# Fitting a helical minibinder to a DUF4843 protein

The surface in question is a patch of beta strands and a neighbouring loop on a DUF4843 domain-containing protein. Valines and a phenylalanine offer greasy footholds among threonines and acidic aspartates, and a 93-residue minibinder covers them with its third and fourth helices.

Target sequence: MKKIFFFFLLFTAAFLNGCNRKNDTVLRVYVGYNGQPKLNAKVVIDGVTQNPPYSPFVMSEVTDVNGLVEFNLKDYIKPGSYGGSTIDCTVFLIKNSPQSDTVKTIFVEAFKTTKQEFLF

Starting binder: SLSPEEAYREYARRMRPALRKSLEILVGDKLSEEEIDRLAERLWEEAEEDAARNGGNMRALYKAVAKVLSRVVNTYGTPVEKFEEALRFLRKV

A model of the two together, with the target as the first chain:
Amino acid sequence: MKKIFFFFLLFTAAFLNGCNRKNDTVLRVYVGYNGQPKLNAKVVIDGVTQNPPYSPFVMSEVTDVNGLVEFNLKDYIKPGSYGGSTIDCTVFLIKNSPQSDTVKTIFVEAFKTTKQEFLF
Amino acid sequence: SLSPEEAYREYARRMRPALRKSLEILVGDKLSEEEIDRLAERLWEEAEEDAARNGGNMRALYKAVAKVLSRVVNTYGTPVEKFEEALRFLRKV
């Protein structure tokens, strides 16, 4: 999406795209393993803020056959001064195997979809 | 009222036993109390060093503790629900 400074094209695109936009805040996570989508990877997110322990949310889901999972964070991520907030995201690949657990700190923009990949 | 350094030390004082209790949540059904004690000591040293490398503040320590606990979950195949429980407990510290 271009800035409003390309005004005539942006206005047209905003009308066409905005009809189906929700006011949701979404984090979409993809997990890949050896170039393939990873089914049933455990993804845990923790709403860590700059000043713990303010944000109390912890959520988890497992990836689907396409290696994908989505979290709706509308009730937890406020725009604040930066238009969003950071979270920590942890991926667990194989039960009872010492795979590298990967933790990333992710900035999630309010009212947008943020995409994150974990490739193993 | 506390300085940042004093606030960190006070938080670390509370977090050390909280890490041990979190291990009971995660692996109390698999490890003896002695095994948990040894694991807690090792993981605390690692978390404290990690926090020092990452700014030596409360957020860095919380993240370091959460990180070592996530490895425990993976190592012992702990259900994700117990990891979530441990994190909710830690956020009250």

The structures and the effects of each sequence change are computed, not measured. Every mutation is in the binder, and each mutant is built from and compared with the working design, the best so far.

## 1. Tyr62 and Phe83

Is phenylalanine in place of Tyr62, with histidine in place of Phe83, an upgrade? No, it's a predicted downgrade. Tyr62 hydrogen-bonds to target Asp46, and Phe83 rests against target Val44 and Phe92. Losing a hydroxyl or making a greasy contact polar could hurt, but the mutant cannot be placed reliably, so its contacts are unknown.

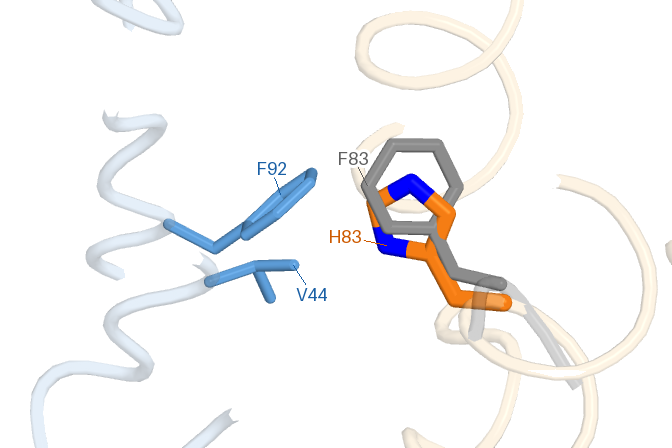
Histidine (orange) in place of Phe83 (gray), overlaid on the earlier pose beside target Val44 and Phe92 (blue). Throughout, dashed lines are the polar contacts of just the one model drawn; the discussion ignores those that don't recur across predictions.

## 2. Arg59, Val73 and Tyr76

Tighter or looser with leucine in place of both Arg59 and Tyr76, and asparagine in place of Val73? Looser, by prediction. Arg59 hydrogen-bonds to target Thr86, which a leucine side chain cannot do, and Val73 meets target Phe92. Tyr76 has no lasting contact. The new arrangement is uncertain.

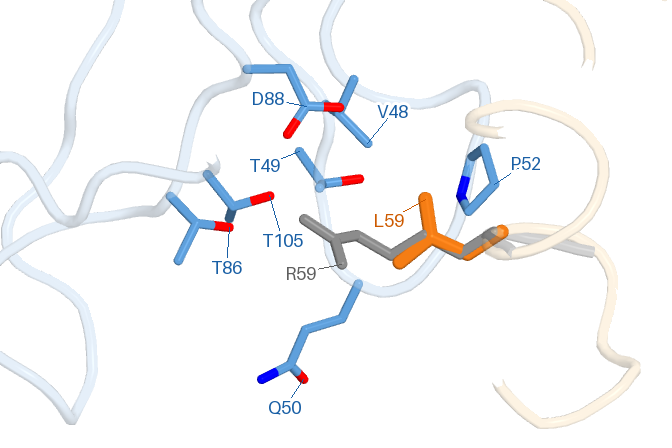
Leucine in place of Arg59, overlaid near target Val48 and Thr86.

## 3. Arg59 and Tyr62

What follows from leucine in place of Arg59 and tryptophan in place of Tyr62? Weaker engagement is expected. Both original residues touch target Val48 while supplying a hydrogen bond. Greasier replacements may not manage both jobs, though no dependable pose confirms this.

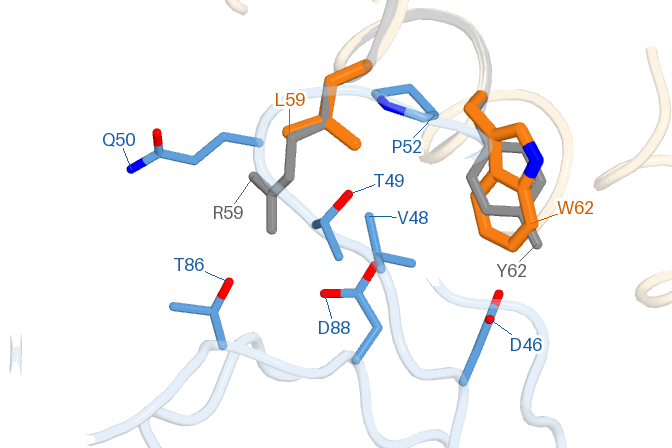
Leucine and tryptophan in place of Arg59 and Tyr62, overlaid near target Asp46 and Val48.

## 4. Asn74 and Tyr76

Is the mutant with glutamine in place of Asn74 and glutamate in place of Tyr76 predicted to bind more strongly? No, more weakly. Only Asn74 has a steady partner, target Phe92. With the mutant's placement unresolved, the contacts leave the cause open.

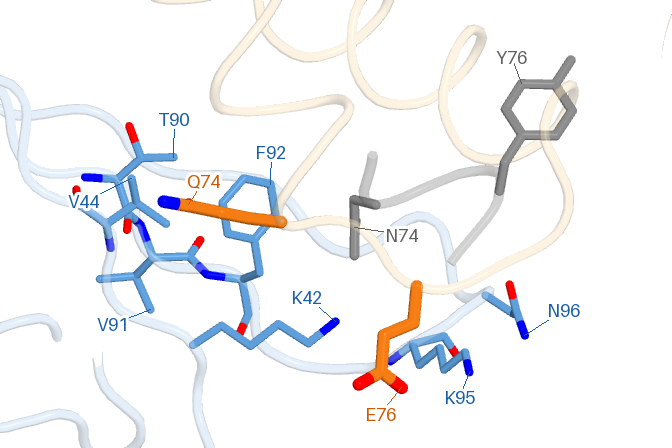
Glutamine and glutamate in place of Asn74 and Tyr76, overlaid near target Lys42 and Phe92.

## 5. Gly77 and Glu84

Would serine in place of Gly77 and arginine in place of Glu84 leave binding unaffected? No, predicted binding drops. Gly77, in a loop, only grazes target Asn96, while Glu84 on helix 4 touches target Val58 and hydrogen-bonds to target Ser60. Arginine may spoil that bond, but its position is unclear.

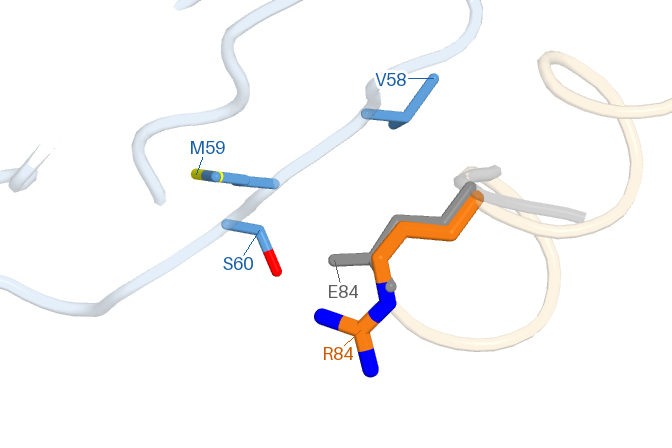
Arginine in place of Glu84, overlaid near target Val58 and Ser60.

## 6. Lys63, Arg71 and Val80

Do arginine in place of Lys63, isoleucine in place of Arg71 and leucine in place of Val80 make an upgrade? No, a computed downgrade. The originals respectively hydrogen-bond to Thr105, brush Asp101 and lean on Lys42 of the target. No trustworthy pose emerges to separate the three effects.

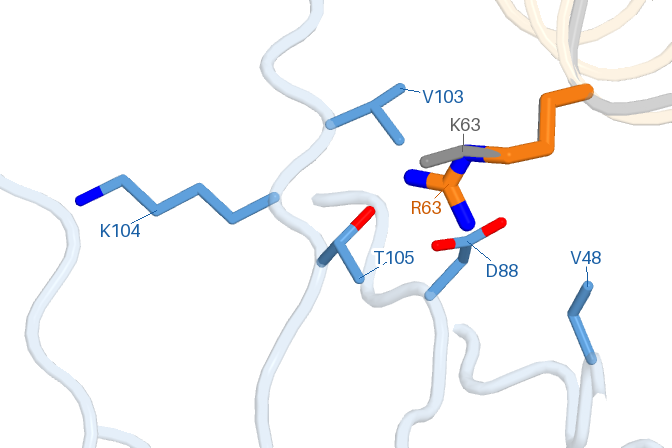
Arginine in place of Lys63, overlaid near target Val103 and Thr105.

## 7. Val73 and Glu84

Tighter or looser with tyrosine in place of Val73 and asparagine in place of Glu84? Looser, as modelled. Tyrosine might crowd target Phe92, and the shorter asparagine might not reach target Ser60. Both are guesses, since the mutant's geometry is unsettled.

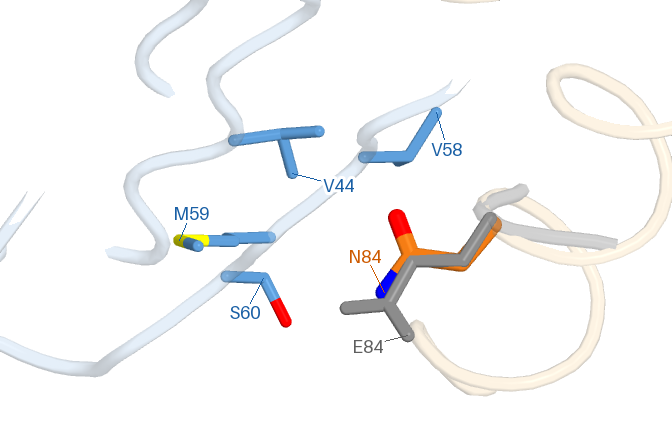
Asparagine in place of Glu84, overlaid near target Val58 and Ser60.

## 8. Lys63 and Ser70

What comes of glutamate in place of Lys63 and tyrosine in place of Ser70? Probably weaker engagement, the prediction says. Little Ser70 fits against target Phe92 and hydrogen-bonds to target Asp101, so a ring may be too bulky. Glutamate could also be repelled by target Asp88. Neither new side chain can be located with confidence.

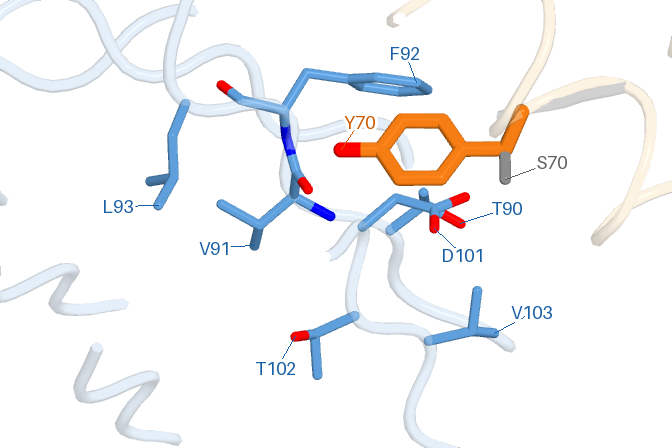
Tyrosine in place of Ser70, overlaid near target Phe92 and Asp101.

## 9. Lys63 and Arg91

Should tyrosine in place of Lys63 and isoleucine in place of Arg91 strengthen binding? No, it is predicted to weaken. Arg91 forms a salt bridge with target Asp46 and hydrogen-bonds to the target backbone at Gly47 and Ser55. The new pose is doubtful, but isoleucine's side chain can do neither, and Lys63's bond is also at risk.

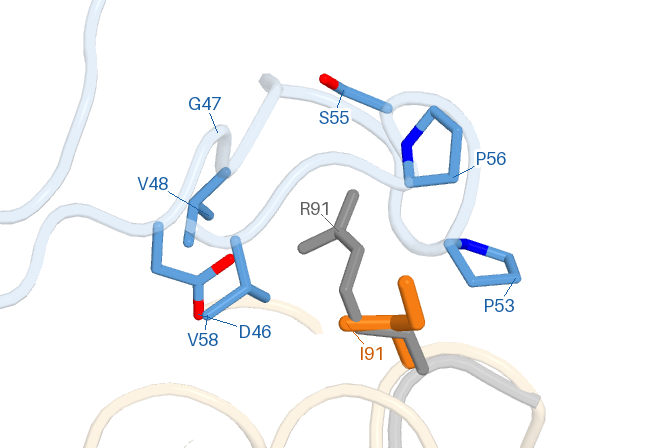
Isoleucine in place of Arg91, overlaid near target Asp46, Gly47 and Ser55.

## 10. Lys63 and Phe83

Is binding indifferent to glutamine in place of Lys63 and methionine in place of Phe83? No, it is expected to fall. Lys63 loses its charge, and flexible methionine may cover target Val44 and Phe92 less well than a flat ring. The mutant's own contacts remain uncertain.

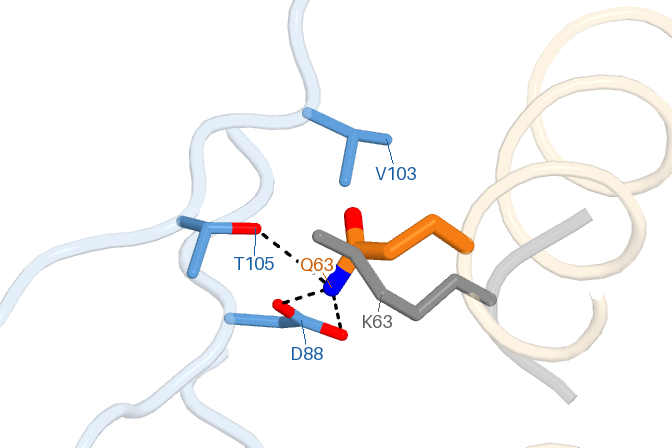
Glutamine in place of Lys63, with target Asp88, Val103 and Thr105.

## 11. Arg59, Tyr62 and Glu84

Is isoleucine in place of both Arg59 and Tyr62, with alanine in place of Glu84, an upgrade? No, a modelled downgrade. The side chains that hydrogen-bond to target Thr86, Asp46 and Ser60 all become hydrocarbons, which may be why no convincing pose appears.

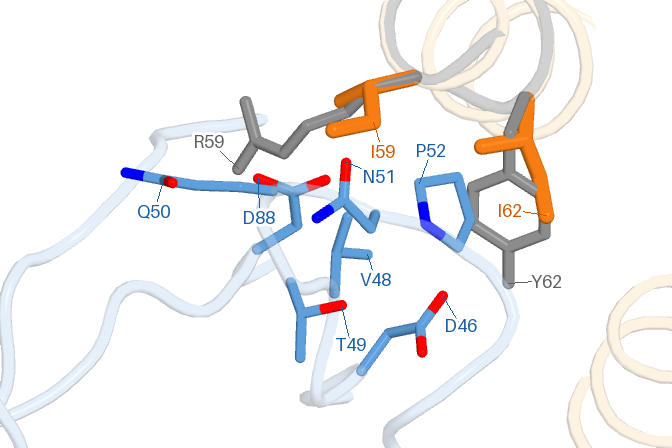
Isoleucines in place of Arg59 and Tyr62, overlaid near target Asp46 and Val48.

## 12. Arg59, Glu84 and Arg91

Tighter or looser with tyrosine in place of Arg59, methionine in place of Glu84 and glutamine in place of Arg91? Looser is the prediction, with no clear placement. Two positive charges leave an interface with acidic partners, and neutral glutamine cannot keep the salt bridge to target Asp46.

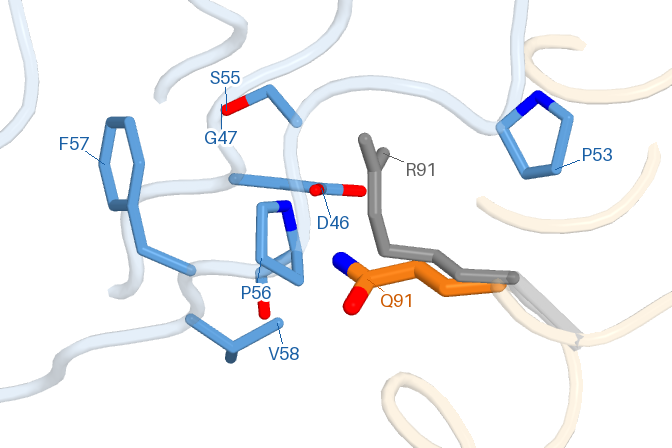
Glutamine in place of Arg91, overlaid near target Asp46, Gly47 and Pro56.

## 13. Asn74, Gly77 and Glu84

What happens with arginine in place of Asn74, glutamate in place of Gly77 and asparagine in place of Glu84? Computed engagement weakens. Contacts with target Phe92 and Ser60 may suffer, or the binder's loop may miss glycine's flexibility. The structure is too uncertain to say.

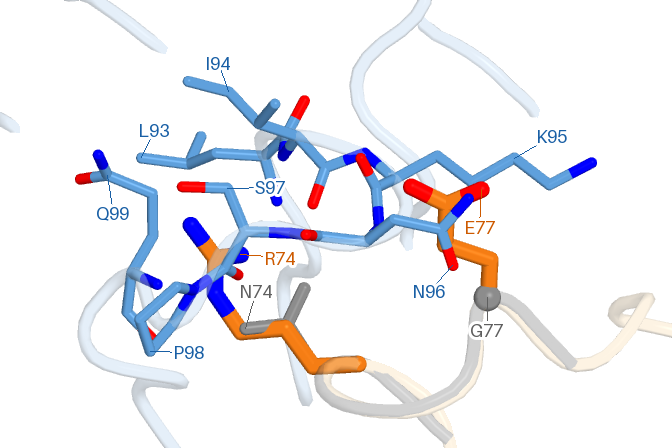
Arginine and glutamate in place of Asn74 and Gly77, overlaid near target Lys95 and Asn96.

## 14. Gly77, Thr78 and Leu87

Is stronger binding predicted with lysine in place of Gly77, glutamate in place of Thr78 and isoleucine in place of Leu87? No, it appears weaker. The two loop residues hardly engage, whereas Leu87 lies against target Asp46 and Val58. Isoleucine branches closer to the backbone and might fit less well, though its packing is unresolved.

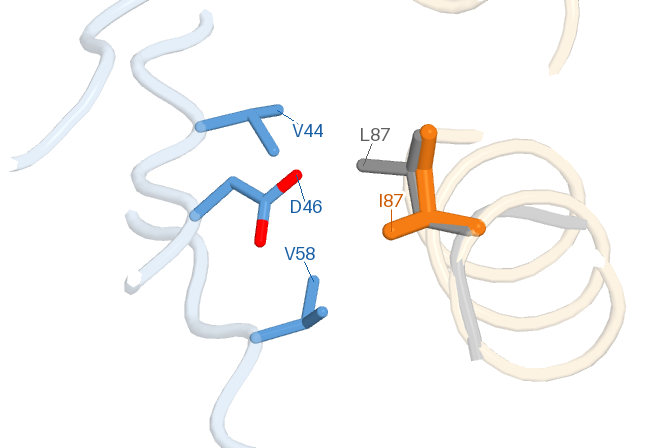
Isoleucine in place of Leu87, overlaid near target Val44, Asp46 and Val58.

## 15. Glu84 and Leu87

Would glycine in place of Glu84 and threonine in place of Leu87 leave binding as it is? No, modelled binding drops, and the pose is unreliable. Both originals touch target Val58. Smaller replacements would probably cover it less, and glycine may loosen helix 4.

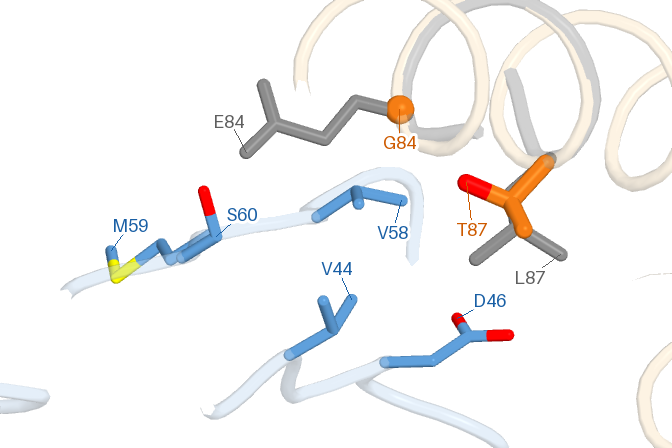
Glycine and threonine in place of Glu84 and Leu87, overlaid near target Val58 and Ser60.

## 16. Glu48 and Tyr62

Is glutamine in place of Glu48, with lysine in place of Tyr62, an upgrade? Yes, a large predicted upgrade, and both mutations enter the working design.

Tyrosine's hydrogen bond and packing give way to a salt bridge between Lys62 and target Asp46. Farther along helix 3, binder Lys63 and Lys67 settle against target Val103. Charge pairing is a plausible explanation, consistent with the poorer mutants carrying uncharged phenylalanine, tryptophan or isoleucine here. Binder position 48, on helix 2, has no steady contact before or after, but its contribution cannot be separated out.

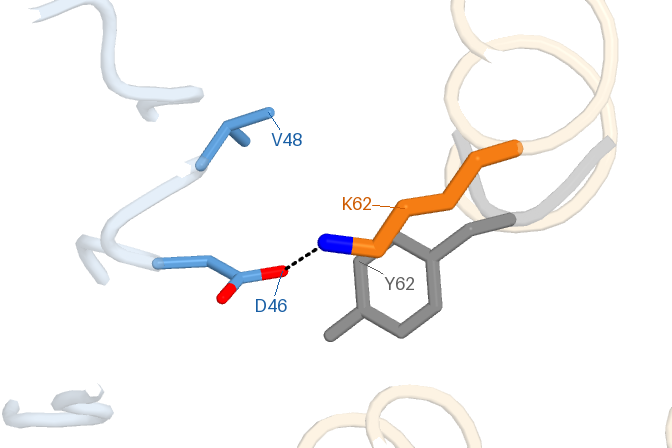
Lysine in place of Tyr62, with target Asp46 and Val48.

## 17. Lys63 and Arg88

Tighter or looser with arginine in place of Lys63 and tyrosine in place of Arg88? Far looser, by prediction, so the working design stands.

Lys63 touches target Val103 and hydrogen-bonds to target Thr105, while arginine trades both for a bond to that valine's backbone. Tyr88 preserves Arg88's packing and backbone hydrogen bond with target Val58 but lacks its charge. Either change could matter, and the contacts alone don't explain so large a fall.

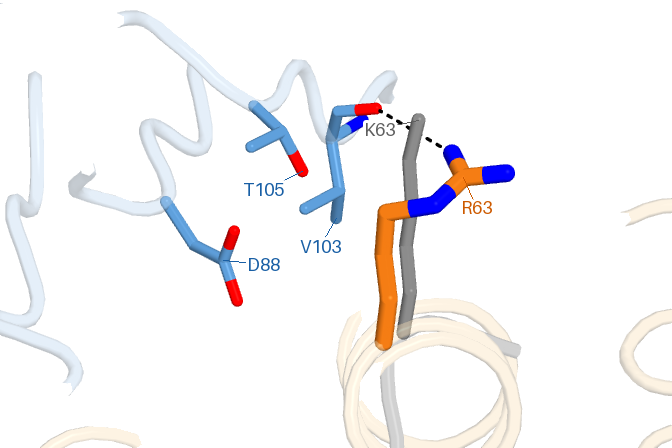
Arginine in place of Lys63, with target Asp88, Val103 and Thr105.

## 18. Glu41, Met58 and Phe89

What results from aspartate in place of Glu41, lysine in place of Met58 and leucine in place of Phe89? Stronger engagement is predicted, and all three join the working design.

None of these positions steadily touches the target before or after, so the effect is probably indirect. Binder Arg91 gains packing against target Asp46 and Gly47, plus a hydrogen bond to that aspartate's backbone. Meanwhile, binder Arg59 loses a salt bridge to target Asp88, and binder Lys63 and Gly77 lose hydrogen bonds to target Thr105 and Asn96. The helices may sit a little differently, but this mixed exchange does not clearly explain the gain.

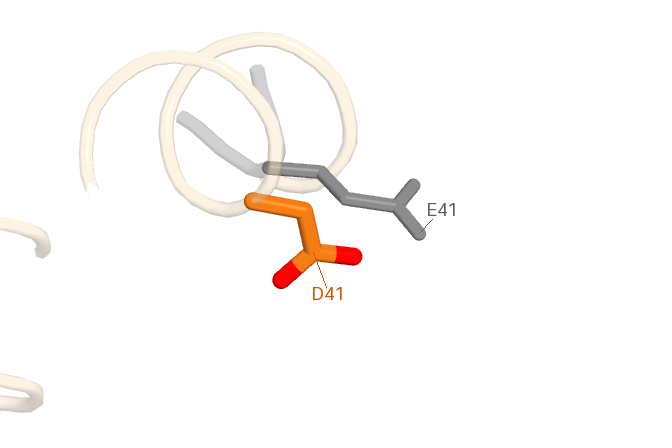
Aspartate in place of Glu41, with no target residue close enough to draw.

## What this target wants

The best design is mutant 18, which includes the mutations of mutant 16 and is predicted to bind far better than the starting binder.

Final sequence: SLSPEEAYREYARRMRPALRKSLEILVGDKLSEEEIDRLADRLWEEAQEDAARNGGNKRALKKAVAKVLSRVVNTYGTPVEKFEEALRLLRKV

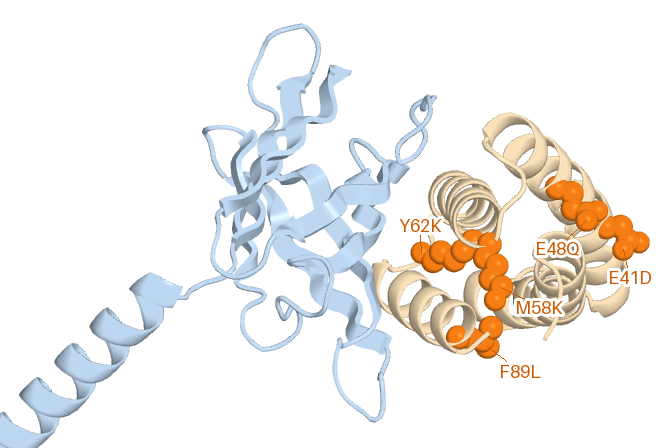
The final complex, with the target pale blue, the binder pale orange and the changed side chains as orange spheres.

The predictions favor positive side chains facing the target's aspartates. In the final design, binder Lys62 and Arg91 each form salt bridges with target Asp46 and Asp88, and binder Lys67 pairs with target Asp101.

Beside those charges, they favor closely fitted, mostly nonpolar packing. The binder's small Ser70 and hydrophobic Val73, Val80 and Phe83 gather around target Phe92. Binder Glu84, Leu87 and Arg88 cover target Val58, with the glutamate also hydrogen-bonding to target Ser60. Binder Lys63 and Lys92 rest on target Val103 and Pro56.

Because every mutant combines mutations, the cautions are tentative. The predictions favor keeping the binder's Lys63, Phe83, Glu84 and Leu87, and avoiding hydrophobic replacements at position 62, bulky rings at 70 and 73, and any loss of positive charge at 91.